Minibinder substitutions against a Lysobacter DUF4189 protein

The target was the DUF4189 domain-containing protein from Lysobacter.

Target sequence: MKSLRTIPLIFMALYSGIVSACPPGSVLQKGNGWESCIQSSSASERGPSWKRQWGAVATDGAKGALGASIEADSKRSAEEIALRECSQDGGENCRIKIAYYNQCASVVSSYKTIYVQSAETREKAISEGMNRCVGAGEDGCQEFYSGCSLAKRIE

Starting binder sequence: MPEEYGYFEHNGNEFAVAEENGTVYIFMFDGEEFVLAAEVPLDEFRRSKFYRIMKRNRRRYRRRRLKKGRRFRWKRNPALLMIVKRLIRQ

Computed backbone of the complex, before any changes:
């Protein structure tokens, strides 16, 4: 005799409770790594909305060049700005290291190399870079750059 | 080659700086030796935040005195240039 296991259905219901529906009169707004309920205005049928804001980092390690962008409307725009700034910084072979949205990025440098990462906050991005640099046993680990491109409310 | 170097520390980094023929040579200590990080025209260097910091903290001495147990590498290290440029451009 085999009994039916109903525990997974209960856990699915509890798991579904993690993603709450918004109360009446509000709408869910989402960004990369966050969400919130925003009170809906009766004067706006579209409700409040949020747009992604992009950032990018480009480097040329052989030339010690770095370019960065924040608050760009698209990935392409963020990358173009970062590459242009890297070239203006003396880079001759600049390459995109990271492109991100609704997050923060950091560059942590040692006396030998750099670590480029993104995270939900500036502090987390810096901490990740420092952990990688120190964890590799490198000398002179320090924050070189940090920047954020967070969601922007457009209505 | 320059025979006189200004030495100073700033934000946990050790620097040695020399000028010859209108060019400033900036070295950083990498844990083993002083390595060339940047070459900067003297007029640009004098307008930099780096120059103002250096003037307050530097010590002058001959290259032989500076090399008490420390070596100098004249092959440029681009990784160090990235660090130094932030001080030159401000």
């Amino acid at each position: 005799m085999k009994s039916l296991r109903t525990i997974p259905l209960i856990f699915m219901a509890l798991y579904s409770g993690i993603v709450s529906a918004c109360p009446p009169g509000s709408v869910l707004q989402k960004g990369n790594g966050w969400e919130s309920c925003i009170q809906s205005s009766s004067a706006s049928e579209r409700g409040p909305s949020w747009k992604r804001q992009w950032g990018a980092v480009a480097t040329d390690g052989a030339k010690g060049a770095l370019g960065a962008s924040i608050e760009a409307d698209s990935k392409r725009s963020a990358e173009e700005i970062a590459l242009r700034e890297c070239s203006q910084d003396g880079g001759e072979n600049c390459r995109i290291k990271i492109a991100y949205y609704n997050q923060c990025a950091s560059v942590v440098s040692s006396y030998k190399t750099i670590y480029v990462q993104s995270a939900e906050t500036r502090e987390k991005a810096i901490s990740e870079g420092m952990n990688r640099c120190v964890g590799a046993g490198e000398d002179g680990c320090q924050e070189f750059y940090s920047g954020c491109s967070l969601a922007k409310r457009i209505e | 080659m320059p025979e006189e170097y200004g030495y100073f520390e700033h934000n946990g980094n050790e620097f040695a700086v020399a000028e010859e023929n209108g060019t400033v040579y900036i070295f950083m200590f990498d844990g083993e030796e002083f390595v060339l990080a940047a070459e900067v025209p003297l007029d640009e260097f004098r307008r930099s935040k780096f120059y103002r910091i250096m003037k307050r903290n530097r010590r002058r001495y001959r290259r032989r005195r500076l090399k008490k147990g420390r070596r100098f590498r004249w092959k440029r290290n681009p990784a160090l240039l990235m660090i130094v440029k932030r001080l030159i451009r401000q």

All structures and effects on binding described here were computed predictions, not measurements.

Mutant 1 carried Met28→Ser in the binder's third strand and ranked lower than the starting design, which served as the reference. Met28 had rested against target Tyr111, and the mutant could not be placed reliably on the target. A short, polar serine probably could not cover that aromatic ring.

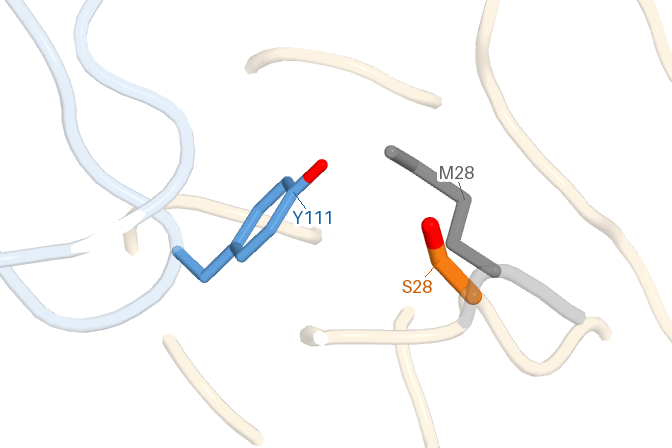
Met28→Ser beside target Tyr111, with the old side chain in gray, the new one in orange and the target in blue. Only one of the repeated predictions is pictured each time, with dashes for its possible hydrogen bonds; the discussion ignores those that don't recur across predictions.

Mutant 2 combined Leu80→Pro and Leu81→Phe in the third helix, and predicted affinity fell. Leu80 had lain against target Tyr111, while Leu81 had only grazed target Lys63. No convincing complex formed. Proline may have distorted the helix, though its effect was not separated from that of phenylalanine.

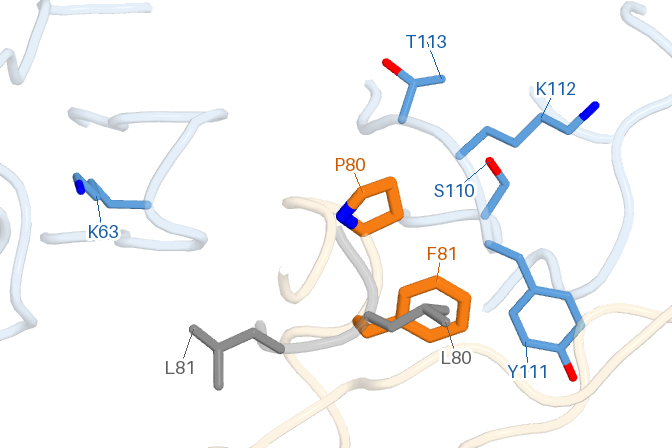
Leu80→Pro and Leu81→Phe overlaid on the reference pose, with target Lys63 and Ser110 through Thr113.

Asp30→Lys and Asn77→Tyr, both in binder loops, were predicted to diminish binding in mutant 3. Asp30 had sat against target Tyr111, which Asn77 had touched lightly. The mutant's placement was uncertain, and either the charge reversal or the added bulk could have been responsible.

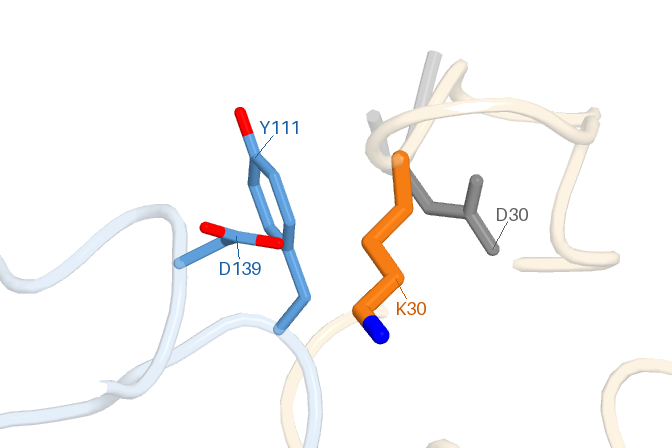
Asp30→Lys with target Tyr111 and Asp139.

Mutant 4, with Asn77→Asp and Arg86→Gly, ranked lower and had no dependable bound structure. From the third helix, Arg86 had leaned on target Phe144 and hydrogen-bonded to its backbone. Glycine would remove those contacts and could loosen the helix, but the new charge at binder position 77 may also have mattered.

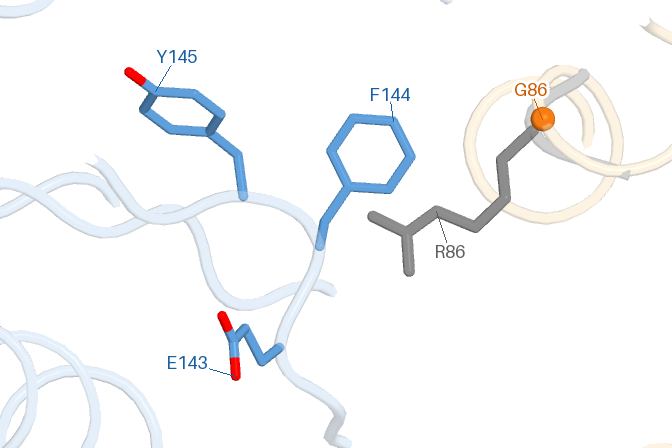
Arg86→Gly overlaid on the reference pose, with target Glu143, Phe144 and Tyr145.

With Asp30→Tyr and Leu81→Trp in mutant 5, predicted affinity fell. Large aromatics replaced the residues that had bordered target Tyr111 and Lys63. Crowding was plausible, but the complex was too uncertain to show it.

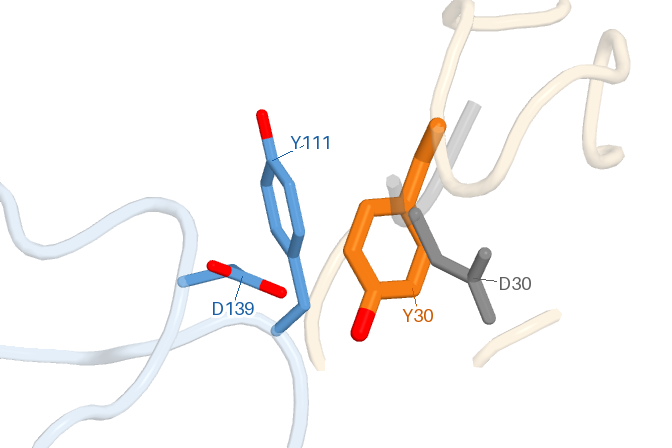
Asp30→Tyr with target Tyr111 and Asp139.

Mutant 6 paired Asn77→Pro with Met82→Trp and ranked lower, without a reliable placement on the target. Met82, in the third helix, had nestled among target Gly64, Ile114 and Phe144. A rigid indole might not fit where flexible methionine did, and proline might have altered the loop leading into the helix.

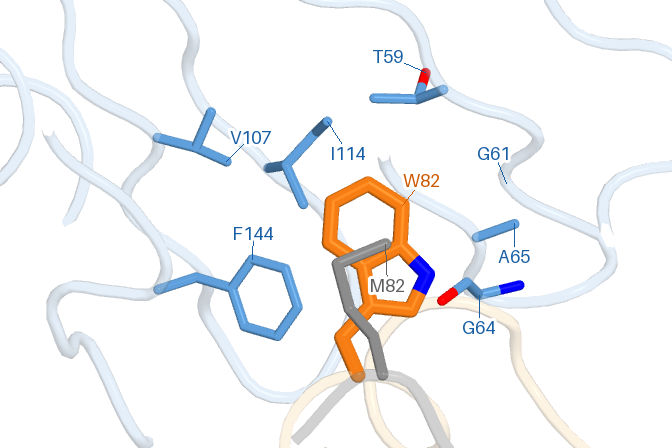
Met82→Trp among target residues including Gly64, Ile114 and Phe144.

In mutant 7, Asn77→Ala and Met82→Gln were predicted to diminish binding. Again no clear binding mode emerged. Glutamine is close to methionine in length, so its polarity may have suited target Ile114 and Phe144 poorly, although the loss of binder Asn77 confounded that reading.

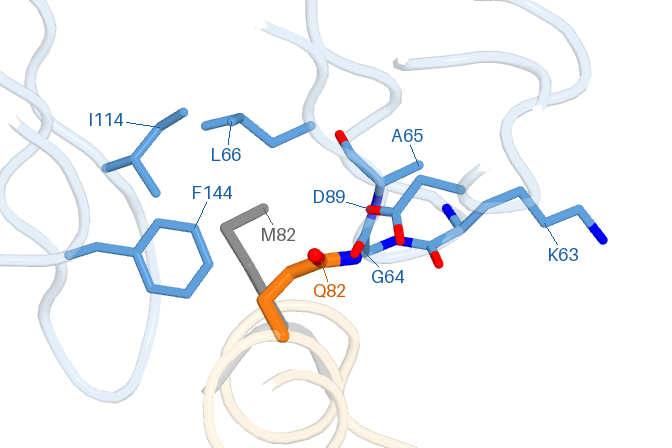
Met82→Gln overlaid on the reference pose, with target residues including Gly64, Leu66, Ile114 and Phe144.

Mutant 8 carried Glu3→Asp and Leu81→Gln, and predicted affinity rose. Binder position 3, in a loop, made no lasting target contact with either residue. Where Leu81 had brushed target Lys63, the amide of Gln81 hydrogen-bonded to that residue's backbone. This bond was the likelier explanation, though the pair alone could not establish it. Mutant 8 became the reference.

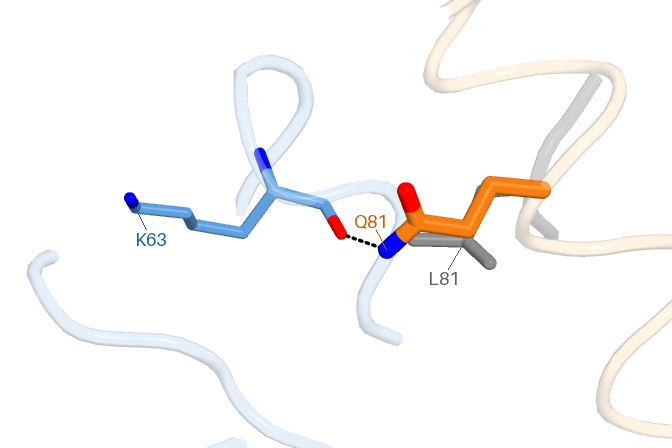
Leu81→Gln beside target Lys63.

Ala79→Val, near the start of the third helix, was predicted to boost binding greatly in mutant 9. Alanine had reached only target Lys112, whereas valine lay against Tyr111, Lys112, Thr113 and Ile114. Its branched, nonpolar side chain appeared to fill space along this target loop and the adjoining strand. Elsewhere, binder Lys85 settled against target Asp89, and binder Asn13 lost its hydrogen bond to target Tyr111. This mutant became the reference.

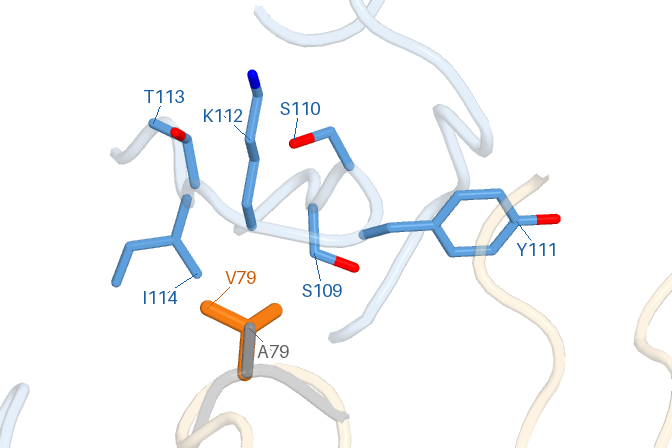
Ala79→Val with target Ser109 through Ile114.

Mutant 10 made the reversion Asp3→Glu, and predicted affinity was essentially unchanged. Neither acid engaged the target steadily, which suggested that Gln81 had accounted for the gain in mutant 8. The reference kept Asp3.

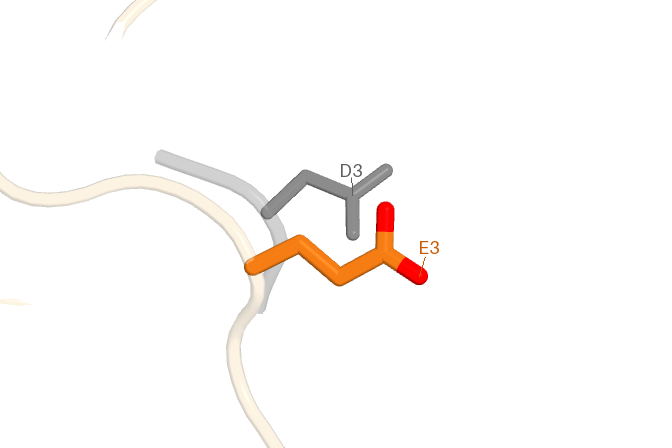
Asp3→Glu, with no target residue near enough to draw.

Mutant 11, carrying Asn13→Leu and Lys85→Asn, ranked lower. In the second strand, Leu13 replaced a hydrogen bond to target Gln142 with simple packing. Lys85 had formed a salt bridge with target Asp89 and hydrogen bonds to the backbones of target Gly64 and Asp89, but Asn85 held no stable contact. Asparagine lacked the charge and probably the reach, though either substitution could have contributed.

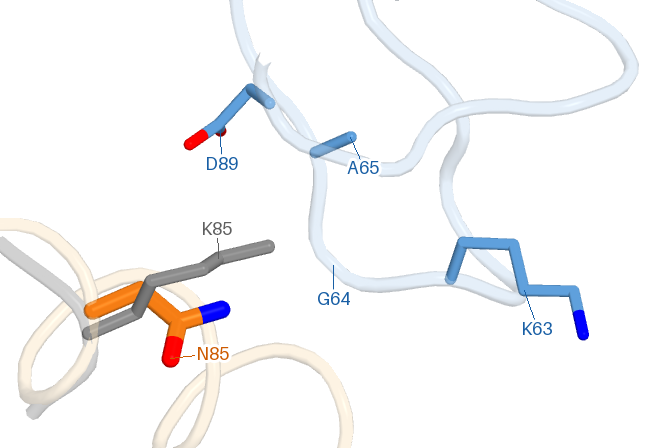
Lys85→Asn with target Lys63, Gly64, Ala65 and Asp89.

With Pro78→His and Lys85→Val in mutant 12, predicted affinity fell sharply, and no trustworthy complex remained. Pro78 had sat against target Ala62 at the head of the binder's third helix. Histidine may have fitted poorly there, while valine could not supply the polar bonds of Lys85.

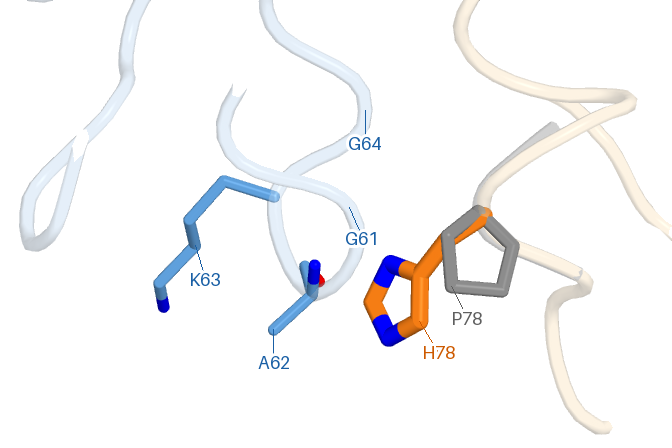
Pro78→His with target Gly61 through Gly64.

Mutant 13 combined Val79→Leu with Arg89→Lys and ranked lower. Leu79 still met target Tyr111 through Thr113 but no longer Ile114, and binder Met82 lost contact with target Leu66 and Ile114. Binder Lys89 kept the salt bridge to target Asp89 without arginine's packing, while binder Asn13 regained its bond to Tyr111. The longer leucine may have nudged the helix out of place, but it was not tested alone.

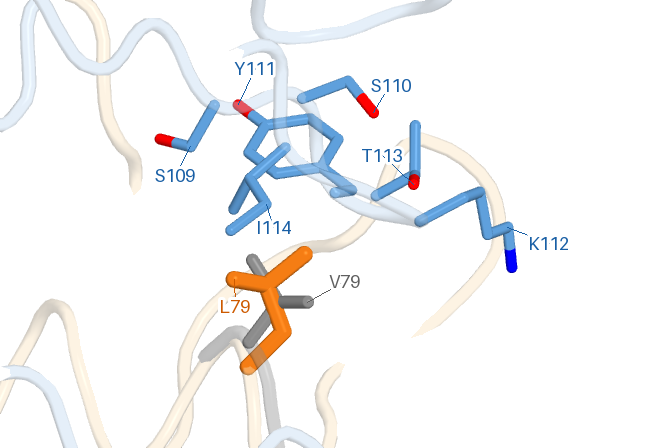
Val79→Leu with target Ser109 through Ile114.

Met28→Ile and Met54→Tyr were predicted to diminish binding in mutant 14. Position 54, in the binder's second helix, had no regular target contact before or after. Ile28 only skimmed target Tyr111, which, like the serine result, suggested a need for methionine's reach. Binder Val79 and Lys85 also lost their packing against target Thr113 and Asp89, respectively, although binder Asn13 recovered its bond to Tyr111.

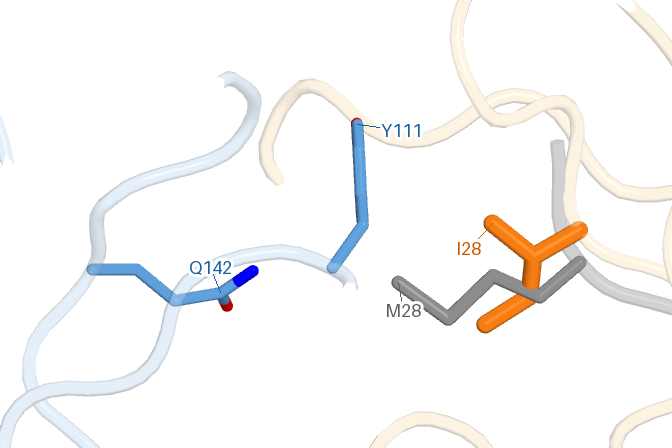
Met28→Ile with target Tyr111 and Gln142.

Mutant 15, Arg86→Trp, ranked about level with the reference. Arginine had lain against target Phe144, whereas tryptophan spread across Leu66, Phe144 and Tyr145 and hydrogen-bonded to the Phe144 backbone. Binder Met82 added contacts with target Thr59 and Ala65, and binder Lys85 bonded to the backbone of target Lys63. However, Lys85 lost its salt bridge, and binder Met28 came away from target Tyr111. Gains and losses may have cancelled, and the substitution was not kept.

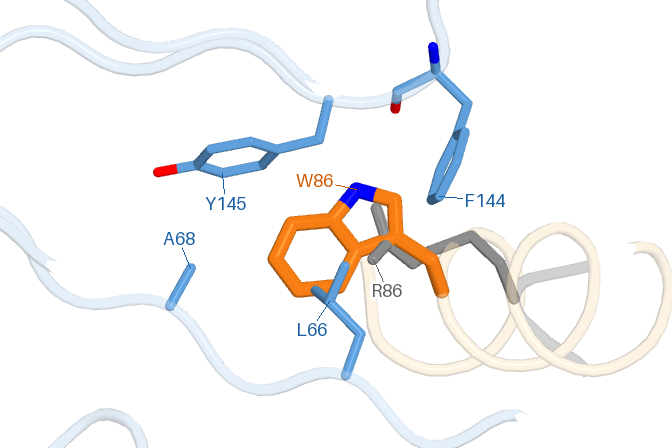
Arg86→Trp with target Leu66, Ala68, Phe144 and Tyr145.

In mutant 16, Val40→Met left predicted affinity about the same. This position in the binder's fourth strand made no persistent target contact with either side chain, and the reference retained valine.

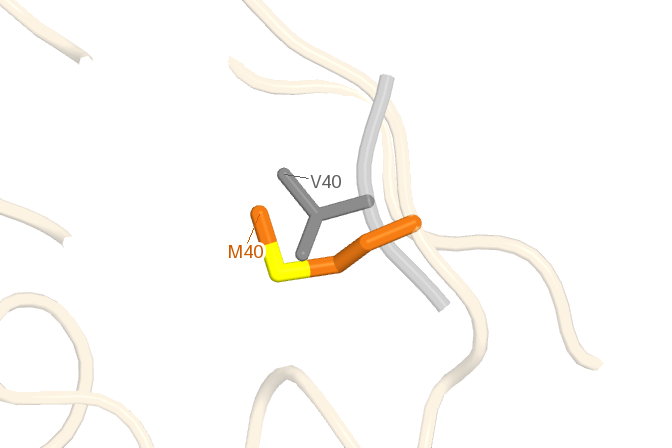
Val40→Met, with no target residue near enough to draw.

Mutant 17 carried Met82→Trp and Ile83→Tyr and ranked far lower, with no credible bound arrangement. Met82 had fitted among target Gly64, Leu66, Ile114 and Phe144, and Ile83 had also met Phe144. The larger aromatics probably overfilled this patch, consistent with mutant 6, though neither mutant isolated tryptophan.

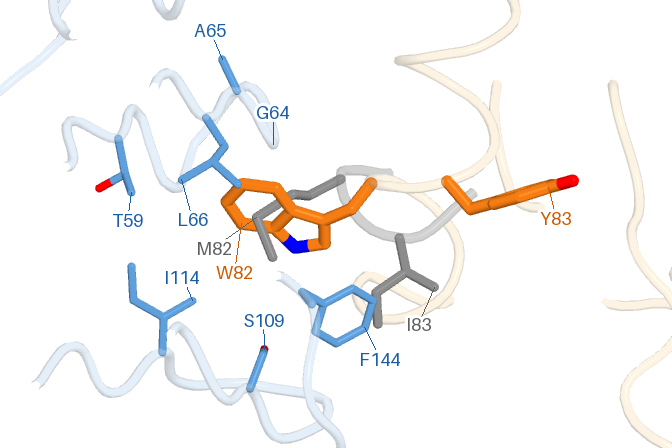
Met82→Trp and Ile83→Tyr with target residues including Gly64, Leu66, Ile114 and Phe144.

Mutant 18 combined Ala38→Met with Gln81→Leu, and predicted affinity rose. Binder position 38, in the fourth strand, had no consistent target contact either way. In the reference, Gln81 no longer held its earlier bond to target Lys63, and the restored leucine merely brushed that residue. Binder Asn13 regained its bond to target Tyr111, while binder Arg89 lost its salt bridge to target Asp89. These contacts did not clearly explain the gain. Both substitutions were kept.

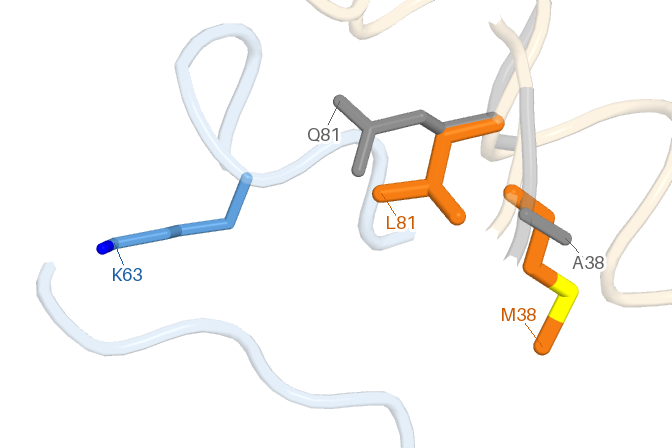
Gln81→Leu and Ala38→Met, shown with target Lys63.

Mutant 18 was the best design overall. It ranked far higher than the start, had a confidently predicted interface, and differed from the start by Glu3→Asp, Ala38→Met and Ala79→Val.

Final binder sequence: MPDEYGYFEHNGNEFAVAEENGTVYIFMFDGEEFVLAMEVPLDEFRRSKFYRIMKRNRRRYRRRRLKKGRRFRWKRNPVLLMIVKRLIRQ

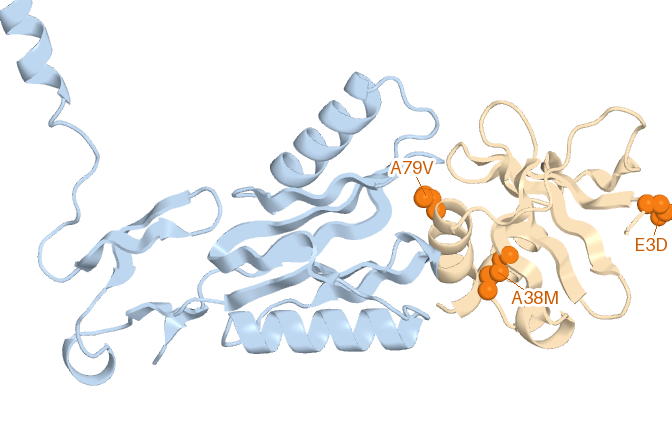
The final complex, with the target in pale blue, the binder in pale orange and side chains that differ from the start as orange spheres.

The predictions favored an interface carried by the binder's third helix, with nonpolar side chains of well-matched size. The clearest preference was for valine at position 79, against target Tyr111 through Ile114. Flexible Met82 suited the patch formed by target Gly64, Leu66, Ile114 and Phe144, and Pro78 met target Ala62. Binder Met28, Asp30 and Leu80 surrounded target Tyr111, with Asn13 and Asn77 supplying hydrogen bonds and Asp30 also pairing with target Lys112. A long, positive side chain was favored at binder position 85, facing target Asp89, while position 86 accepted arginine or tryptophan over target Phe144.

Mostly on the evidence of paired substitutions, the predictions argued against shorter side chains at binder positions 28 and 85, bulky or polar ones at 82, replacement of Asp30 or Asn77, and new prolines or glycines within the third helix. Added contacts in one place brought no predicted benefit when they came with losses at the Met28 contact and the Lys85 salt bridge.